The target is a PD(D/E)XK endonuclease domain-containing protein from Bdellovibrionota: MKIESELTLTKVPYKKLSGKAKETYNFQKVSAMLVDYGFATNWLNVDFESADFIAAHFNGVDIIKVQLKSRITISKKYMGKGKDIYICFPLGDSFCLVSHNKLVQYIGKATDWLKSYSWRKNNGYSAAQPSKKLKELLAKHLL

The starting binder is a 64-residue minibinder: SEEEKLRRVEELAAEAVARARRQGNPAIEKLAREILDDIRQGKGDPDEAIAILEAFLNILEALQ

Predicted structure:
Amino acid sequence: MKIESELTLTKVPYKKLSGKAKETYNFQKVSAMLVDYGFATNWLNVDFESADFIAAHFNGVDIIKVQLKSRITISKKYMGKGKDIYICFPLGDSFCLVSHNKLVQYIGKATDWLKSYSWRKNNGYSAAQPSKKLKELLAKHLL
Amino acid sequence: SEEEKLRRVEELAAEAVARARRQGNPAIEKLAREILDDIRQGKGDPDEAIAILEAFLNILEALQ
Repeated sequence: MKIESELTLTKVPYKKLSGKAKETYNFQKVSAMLVDYGFATNWLNVDFESADFIAAHFNGVDIIKVQLKSRITISKKYMGKGKDIYICFPLGDSFCLVSHNKLVQYIGKATDWLKSYSWRKNNGYSAAQPSKKLKELLAKHLL
Repeated sequence: SEEEKLRRVEELAAEAVARARRQGNPAIEKLAREILDDIRQGKGDPDEAIAILEAFLNILEALQ
């Protein structure tokens, strides 16, 4: 039996990943970053108040329900679930983590998205990247 | 069976509550009690409750 050759490692661009692989990659990165902030996380395979994962702080008080998105997204379905559903999405070289209520407020200040047909009629809005003004408002919510 | 699932919820919730209390985690303790109370009242899905309680136990393990 021959000894197998050593593994060759070649990076794959993120954009070439499947949708499921992108989701897994993003969760793994966000989960690791949240450890630096004192949070442990767990992915949910069931619906828990529209969350993809839970993050709980070692202080025993701070716990959040997080919806992980591949890009900035708001939806009317997250409204009325309380102000503690958090939206997490890639922004710049990091991730933005912000409550949905606050995100809608920033979007209303910085853009016309809440006046769009998509928001008014299809109950949501998503974009590839935020405007400069919106990015400035979100800067303090970067991990 | 449904009875087996309800017993599993009871077991997981008791463990989650006990561990959350030992670690000083009132947030998880409160949520675990709420899930158990809902299931005892016939509210919610036992399969979903099991999955959520297991997630709480995984989090508590990581935090200790």

The site is a patch of target strands bearing Ala40, Thr41, Asn42, Ile54, Ala56, His57 and Ile63, bordered by loops carrying Val46, Phe48, Phe58, Gly60 and Val61. The binder's third helix lies across it, while its second helix and the preceding loop meet the target around Gly60. All structures and binding outcomes here come from computation, and none has been measured.

## Positions 26 and 51

How do P26N and A51G alter the way the binder recognises the target? Predicted recognition improves, making this the best design so far. In helix 2, Pro26 rests against target Gly60, whereas Asn26 forms a backbone-to-backbone hydrogen bond with it. In helix 3, Gly51 gives up most of alanine's contact with target Val46, and binder Asn58 now meets target Asn42. Neither change can take the credit alone.

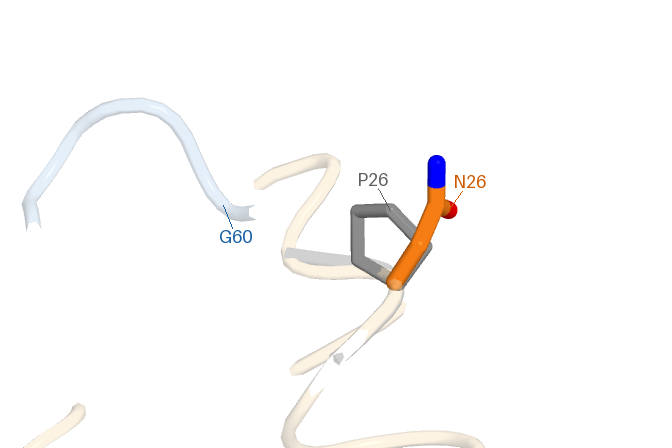
P26N beside target Gly60, with the old side chain in gray, the new one in orange and the target in blue. Each close-up shows one of several predicted models, with close polar atoms joined by dashes; the discussion ignores those that don't recur across predictions.

## Position 56

What does F56L, in helix 3, do for recognition? The model says it improves, so the change stays. Phenylalanine touches target Phe48 and Ile54, and leucine keeps only Ile54. Binder Leu31 trades target Ile63 for Phe48, and binder Ile28 reaches target Ala56. A smaller hydrophobic side chain may let helix 2 settle more comfortably.

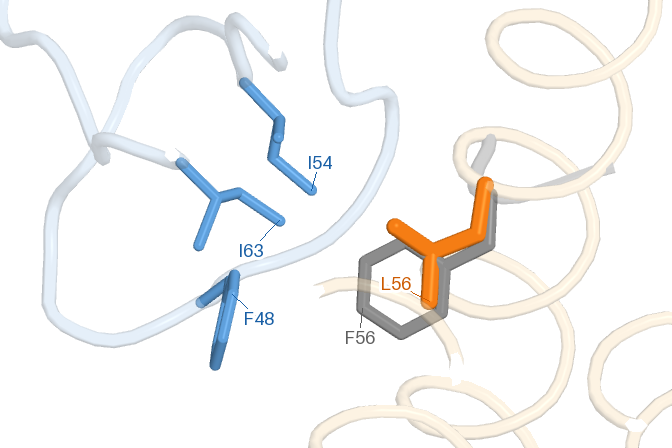
F56L with target Phe48, Ile54 and Ile63.

## Positions 25, 55 and 58

What is the net effect of N25F, A55T and N58R? A large predicted loss in binding. In the loop, Phe25 gains target Phe58 but forfeits asparagine's hydrogen bond to the target's His57 backbone. In helix 3, Thr55 adds target Leu44 and Arg58 hydrogen-bonds to target Asn42. However, binder Glu48, Leu56 and Ile59 each lose contact, suggesting that the added bulk unseats the helix.

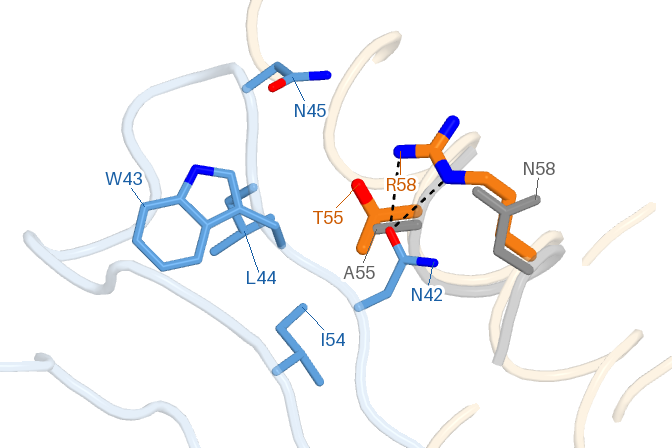
A55T and N58R near target Asn42, Leu44 and Ile54.

## Positions 56 and 63

How do L56Y and L63F affect recognition? It is predicted to worsen sharply. Both helix 3 rings reach further than leucine, Tyr56 adding target Ile63 and Phe63 adding target Ala56. Yet the contacts that binder Ile28 and Leu31 gained with F56L disappear, perhaps because a ring is back at position 56.

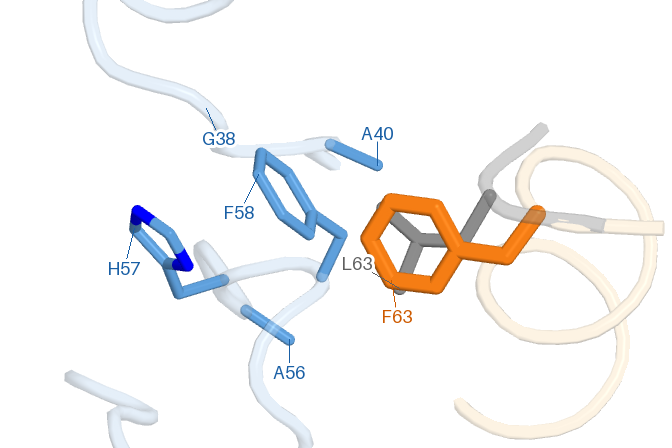
L63F among target Ala40, Ala56, His57 and Phe58.

## Positions 31, 48 and 63

Does recognition change with L31R, E48D and L63Y? In the model it suffers badly. In helix 2, Arg31 exchanges leucine's contact with target Phe48 for a positive charge near target Lys65. In helix 3, Asp48 remains negative beside target Asp47, as glutamate was. Tyr63 hydrogen-bonds to the target backbone at Gly38, Ala40, Ala56 and Phe58, but repulsion and lost hydrophobic contact may outweigh that.

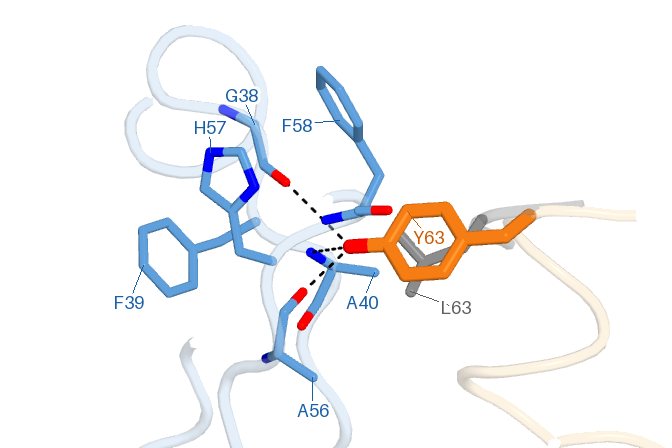
L63Y with target Gly38, Ala40, Ala56 and Phe58.

## Positions 31 and 58

Where do L31F and N58S leave binding? At a predicted net loss. Phe31 keeps leucine's contact with target Phe48 and adds Ile54 and Ile63. Ser58, shorter than asparagine, hardly reaches target Asn42, and binder Glu48 moves away from target Val46 and Asp47. Either change could be responsible.

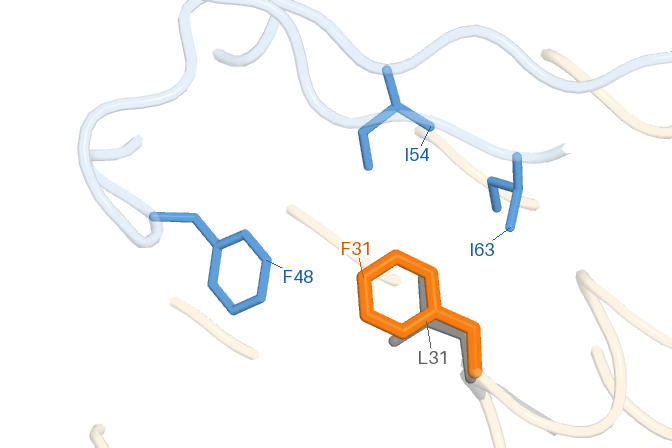
L31F against target Phe48, Ile54 and Ile63.

## Positions 25 and 63

How do N25F and L63M alter recognition? The prediction is that it worsens. Phe25 again swaps the hydrogen bond to target His57 for contact with Phe58. Met63 keeps leucine's partners and adds target Ala56, but binder Leu56 leaves target Ile54 and binder Ile59 leaves target Ala40. Gains at the edge seem to cost contact in the middle.

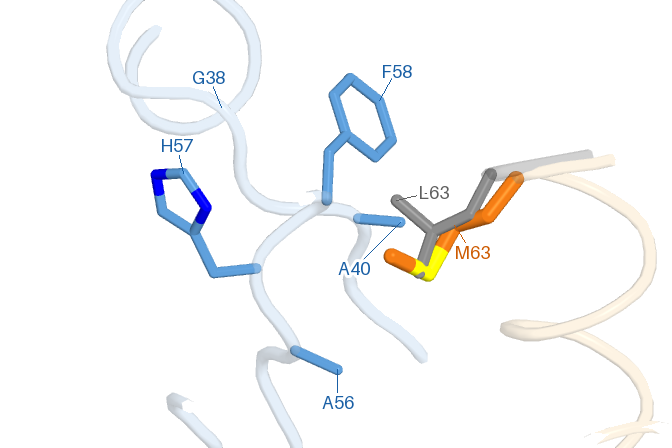
L63M near target Ala40, Ala56, His57 and Phe58.

## Asparagine at 63

What effect does L63N have on recognition? It is expected to suffer. Leucine touches target Ala40, His57 and Phe58, while asparagine holds only Phe58, and binder Leu56 slips off target Ile54. A polar amide is probably a poor substitute for leucine's hydrophobic tip here.

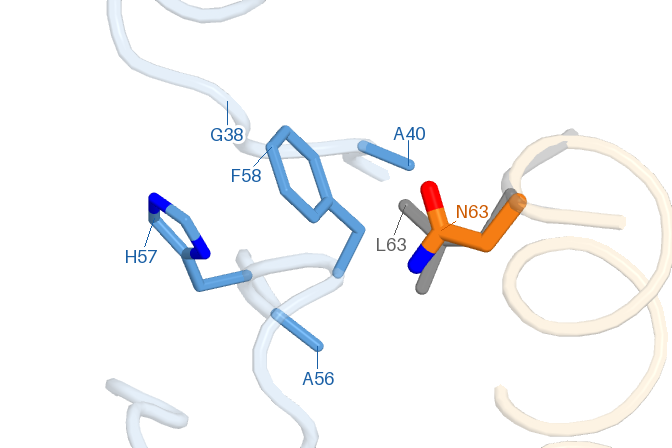
L63N with target Ala40, His57 and Phe58.

## Position 59

What is the net effect of I59W? A large loss in predicted binding. From helix 3, Ile59 nestles against target Ala40, Thr41, Asn42 and Ile54. With tryptophan, the model cannot place the binder reliably, so its new contacts are unknown. The likeliest reading is that the ring is too large for this spot.

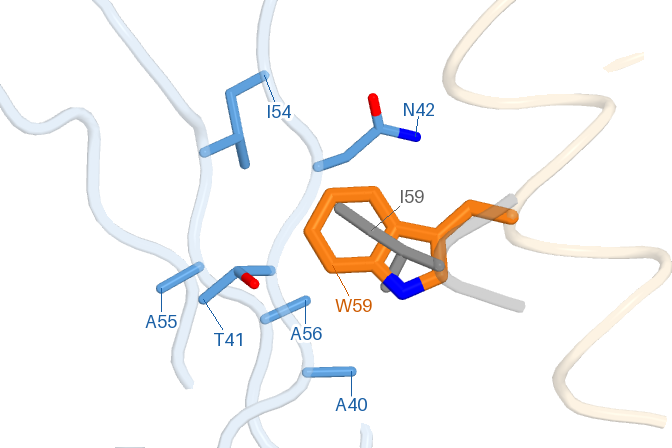
I59W near target Ala40, Thr41, Asn42 and Ile54.

## Glutamine at 56

How does L56Q alter recognition? Computed recognition falls steeply. Leucine sits against target Ile54, which glutamine only grazes. The side chains are similar in size, so the likely problem is putting a polar group against a hydrophobic surface.

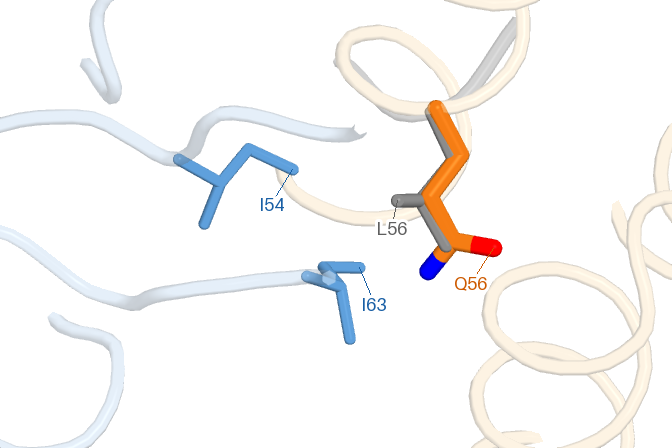
L56Q beside target Ile54 and Ile63.

## Tyrosine at 63

What does L63Y do on its own? Predicted recognition suffers. Tyrosine hydrogen-bonds to the target backbone at Gly38 and Ala40 and still touches Ala40 and Phe58, but loses leucine's contact with His57. The bonds apparently do not repay the altered fit. The drop is smaller than when L31R and E48D came along, so that pair probably did additional harm.

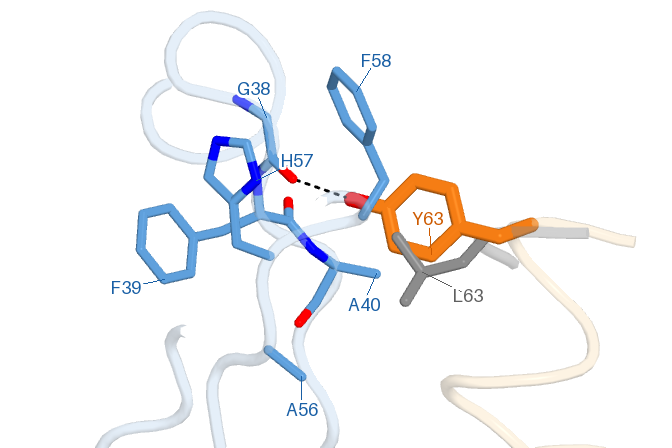
L63Y with target Gly38, Ala40, His57 and Phe58.

## Positions 31, 48 and 52

What do L31M, E48I and I52V add up to? A predicted net gain in binding, and this candidate becomes the best design so far. Ile48 removes the negative charge near target Asp47, keeps Val46 and adds Phe48. Val52, a turn along helix 3, retains isoleucine's contact with target Phe48, while Met31 shifts from there to target Ile63. Replacing repulsion with hydrophobic contact is a plausible cause, though no candidate tests it separately.

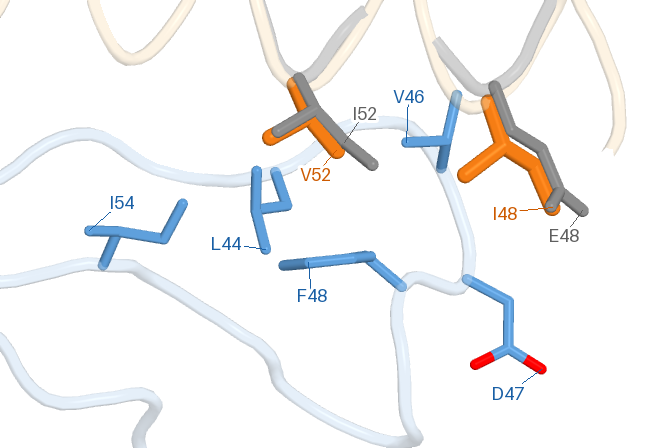
I52V and E48I near target Val46, Asp47 and Phe48.

## Position 26

How does the reversal N26P alter recognition? It is essentially unchanged in the model, and Asn26 stays. Proline has no backbone NH and simply leans on target Gly60, where asparagine made a backbone hydrogen bond. That bond seems to matter little in this design, which cautions against crediting it for the earlier gain.

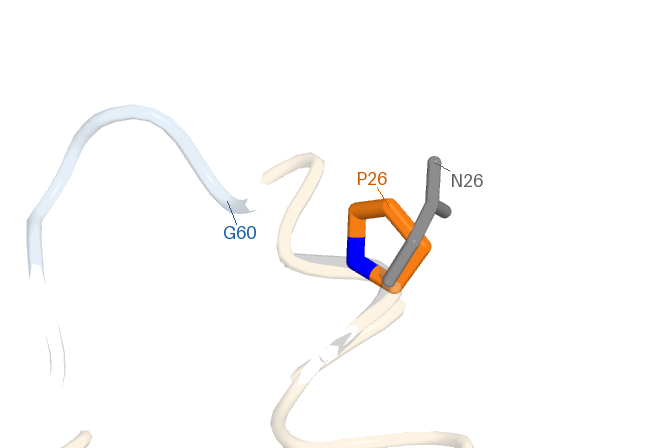
N26P beside target Gly60.

## Positions 27 and 31

What happens to recognition with A27N and M31Y, both in helix 2? It is predicted to suffer greatly. Ala27 bonds backbone-to-backbone with target Gly60 and touches Val61 and Ile63. Asn27 replaces all that with a hydrogen bond to the target's Val61 backbone. Tyr31 adds target Phe48, but binder Asn25 loses its bond to target His57. The larger side chains may pry this end away.

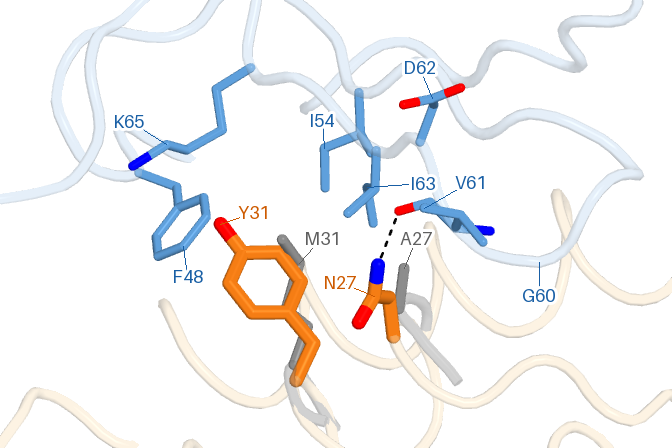
A27N and M31Y near target Phe48, Gly60, Val61 and Ile63.

## Position 51

What is the net effect of G51E? The model finds essentially none, so Gly51 remains. Glycine only brushes target Leu44 and Val46. Glutamate rests on Val46 and hydrogen-bonds to target Asn45, including its backbone. Such bonds may merely replace ones that both partners would make with water.

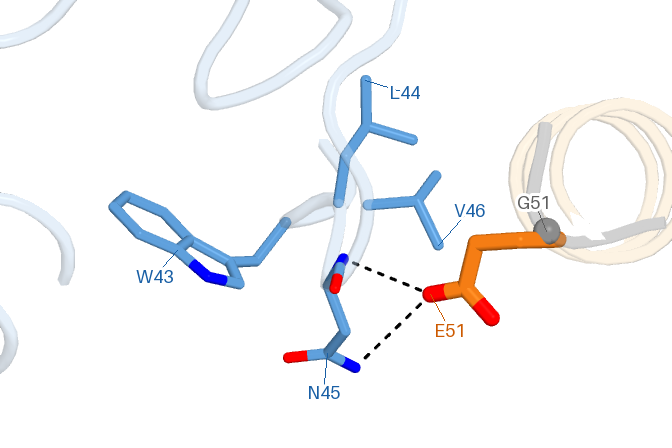
G51E with target Leu44, Asn45 and Val46.

## Tryptophan at 63

How does L63W alter recognition? Predicted recognition worsens. Tryptophan keeps target Ala40 and Phe58 and spreads onto Gly38 and Phe39, but abandons His57. Binder Asn25 also loses its hydrogen bond to that histidine's backbone. The broad ring seems to fit this corner less well than leucine.

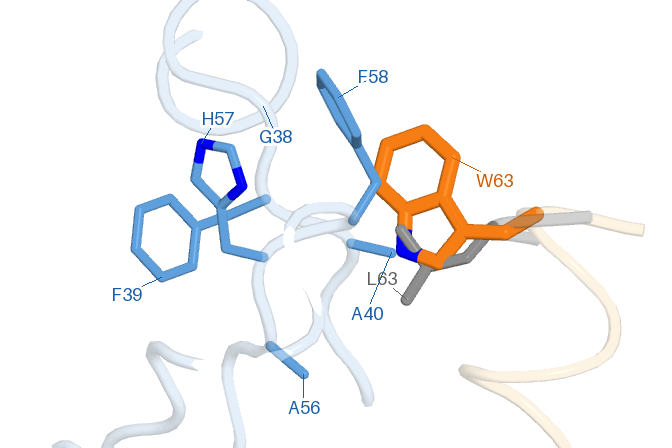
L63W among target Gly38, Phe39, Ala40, His57 and Phe58.

## Position 47

Does D47S affect recognition? It looks about the same in the prediction, and the binder keeps Asp47. At this helix 3 position, aspartate and serine both only skim target Val46, so the side chain probably lies too far out to matter.

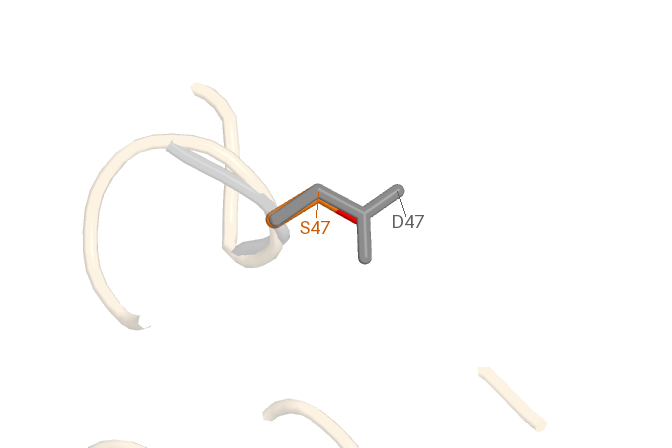
D47S, with no target residue close enough to be drawn.

## Position 27

Where does A27I leave binding? At a computed net loss. Isoleucine keeps alanine's backbone bond to target Gly60 and its contacts with Val61 and Ile63, and also presses on Gly60. But binder Asn25, Met31 and Leu56 lose their holds on target His57, Ile63 and Ile54, respectively. The extra bulk appears to act as a wedge.

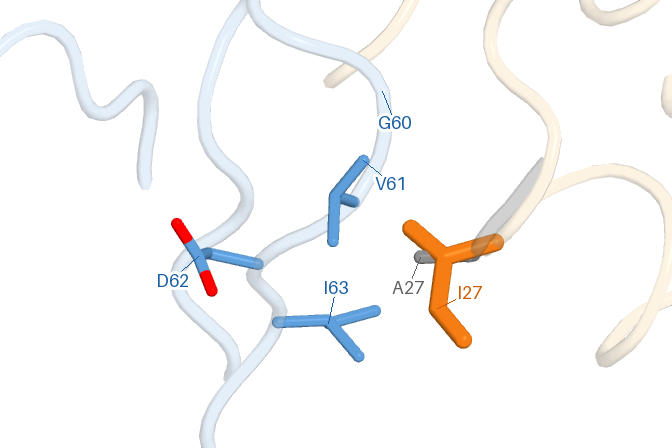
A27I with target Gly60, Val61 and Ile63.

## Positions 28 and 62

How do I28F and A62I alter recognition? It is predicted to worsen substantially. In helix 2, Phe28 adds target Ile63 to isoleucine's contact with Ala56. In helix 3, Ile62 reaches target Ala40, which alanine scarcely met. Meanwhile, binder Asn25 loses its hydrogen bond, Leu56 leaves target Ile54 and Ile59 leaves target Ala40. Crowding by either change could explain this.

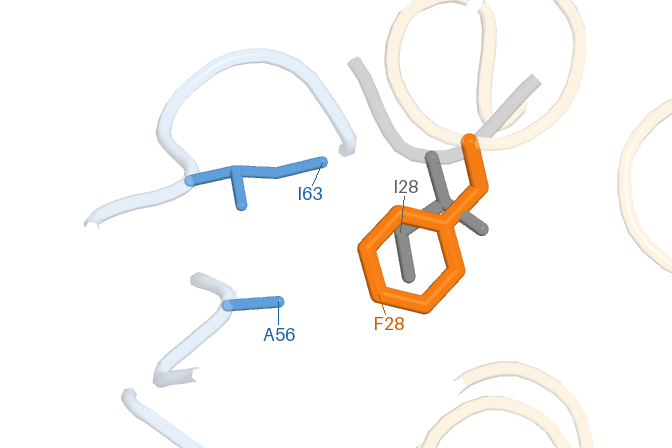
I28F beside target Ala56 and Ile63.

## What this target wants

The best design overall is the candidate that introduced L31M, E48I and I52V, which also carries P26N, A51G and F56L. It is predicted to bind far better than the starting binder, with a confidently modelled interface.

Its sequence is: SEEEKLRRVEELAAEAVARARRQGNNAIEKMAREILDDIRQGKGDPDIAIGVLEALLNILEALQ

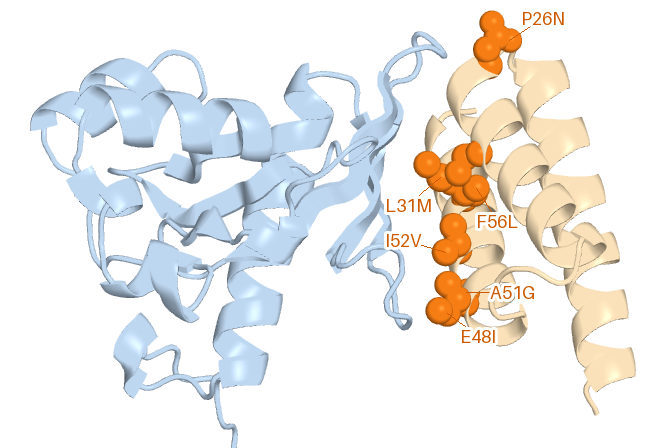
The final complex, with the target in pale blue, the binder in pale orange and side chains that differ from the start as orange spheres.

The predictions favor medium-sized, non-aromatic hydrophobic side chains along binder helix 3: Leu56 on target Ile54, Ile59 across target Ala40, Thr41, Asn42 and Ile54, and Leu63 against target Ala40, His57 and Phe58. Binder Ile48 and Val52 suit the target's Phe48 loop, though their support comes from a combined change. Binder Ala55 and Asn58 cover target Asn42.

Near target Gly60, the predictions favor a small Ala27 and an Asn25 that can bond to the target's His57 backbone, with binder Ile28 and Met31 on target Ala56 and Ile63. Binder positions 26, 47 and 51 tolerate the alternatives tried.

The models argue against polar or aromatic residues at binder positions 56 and 63, extra bulk at 27 and 59, and probably like charges facing target Asp47 or Lys65. Here, a larger side chain or a new hydrogen bond is repeatedly predicted to be worth less than the snug fit it disturbs.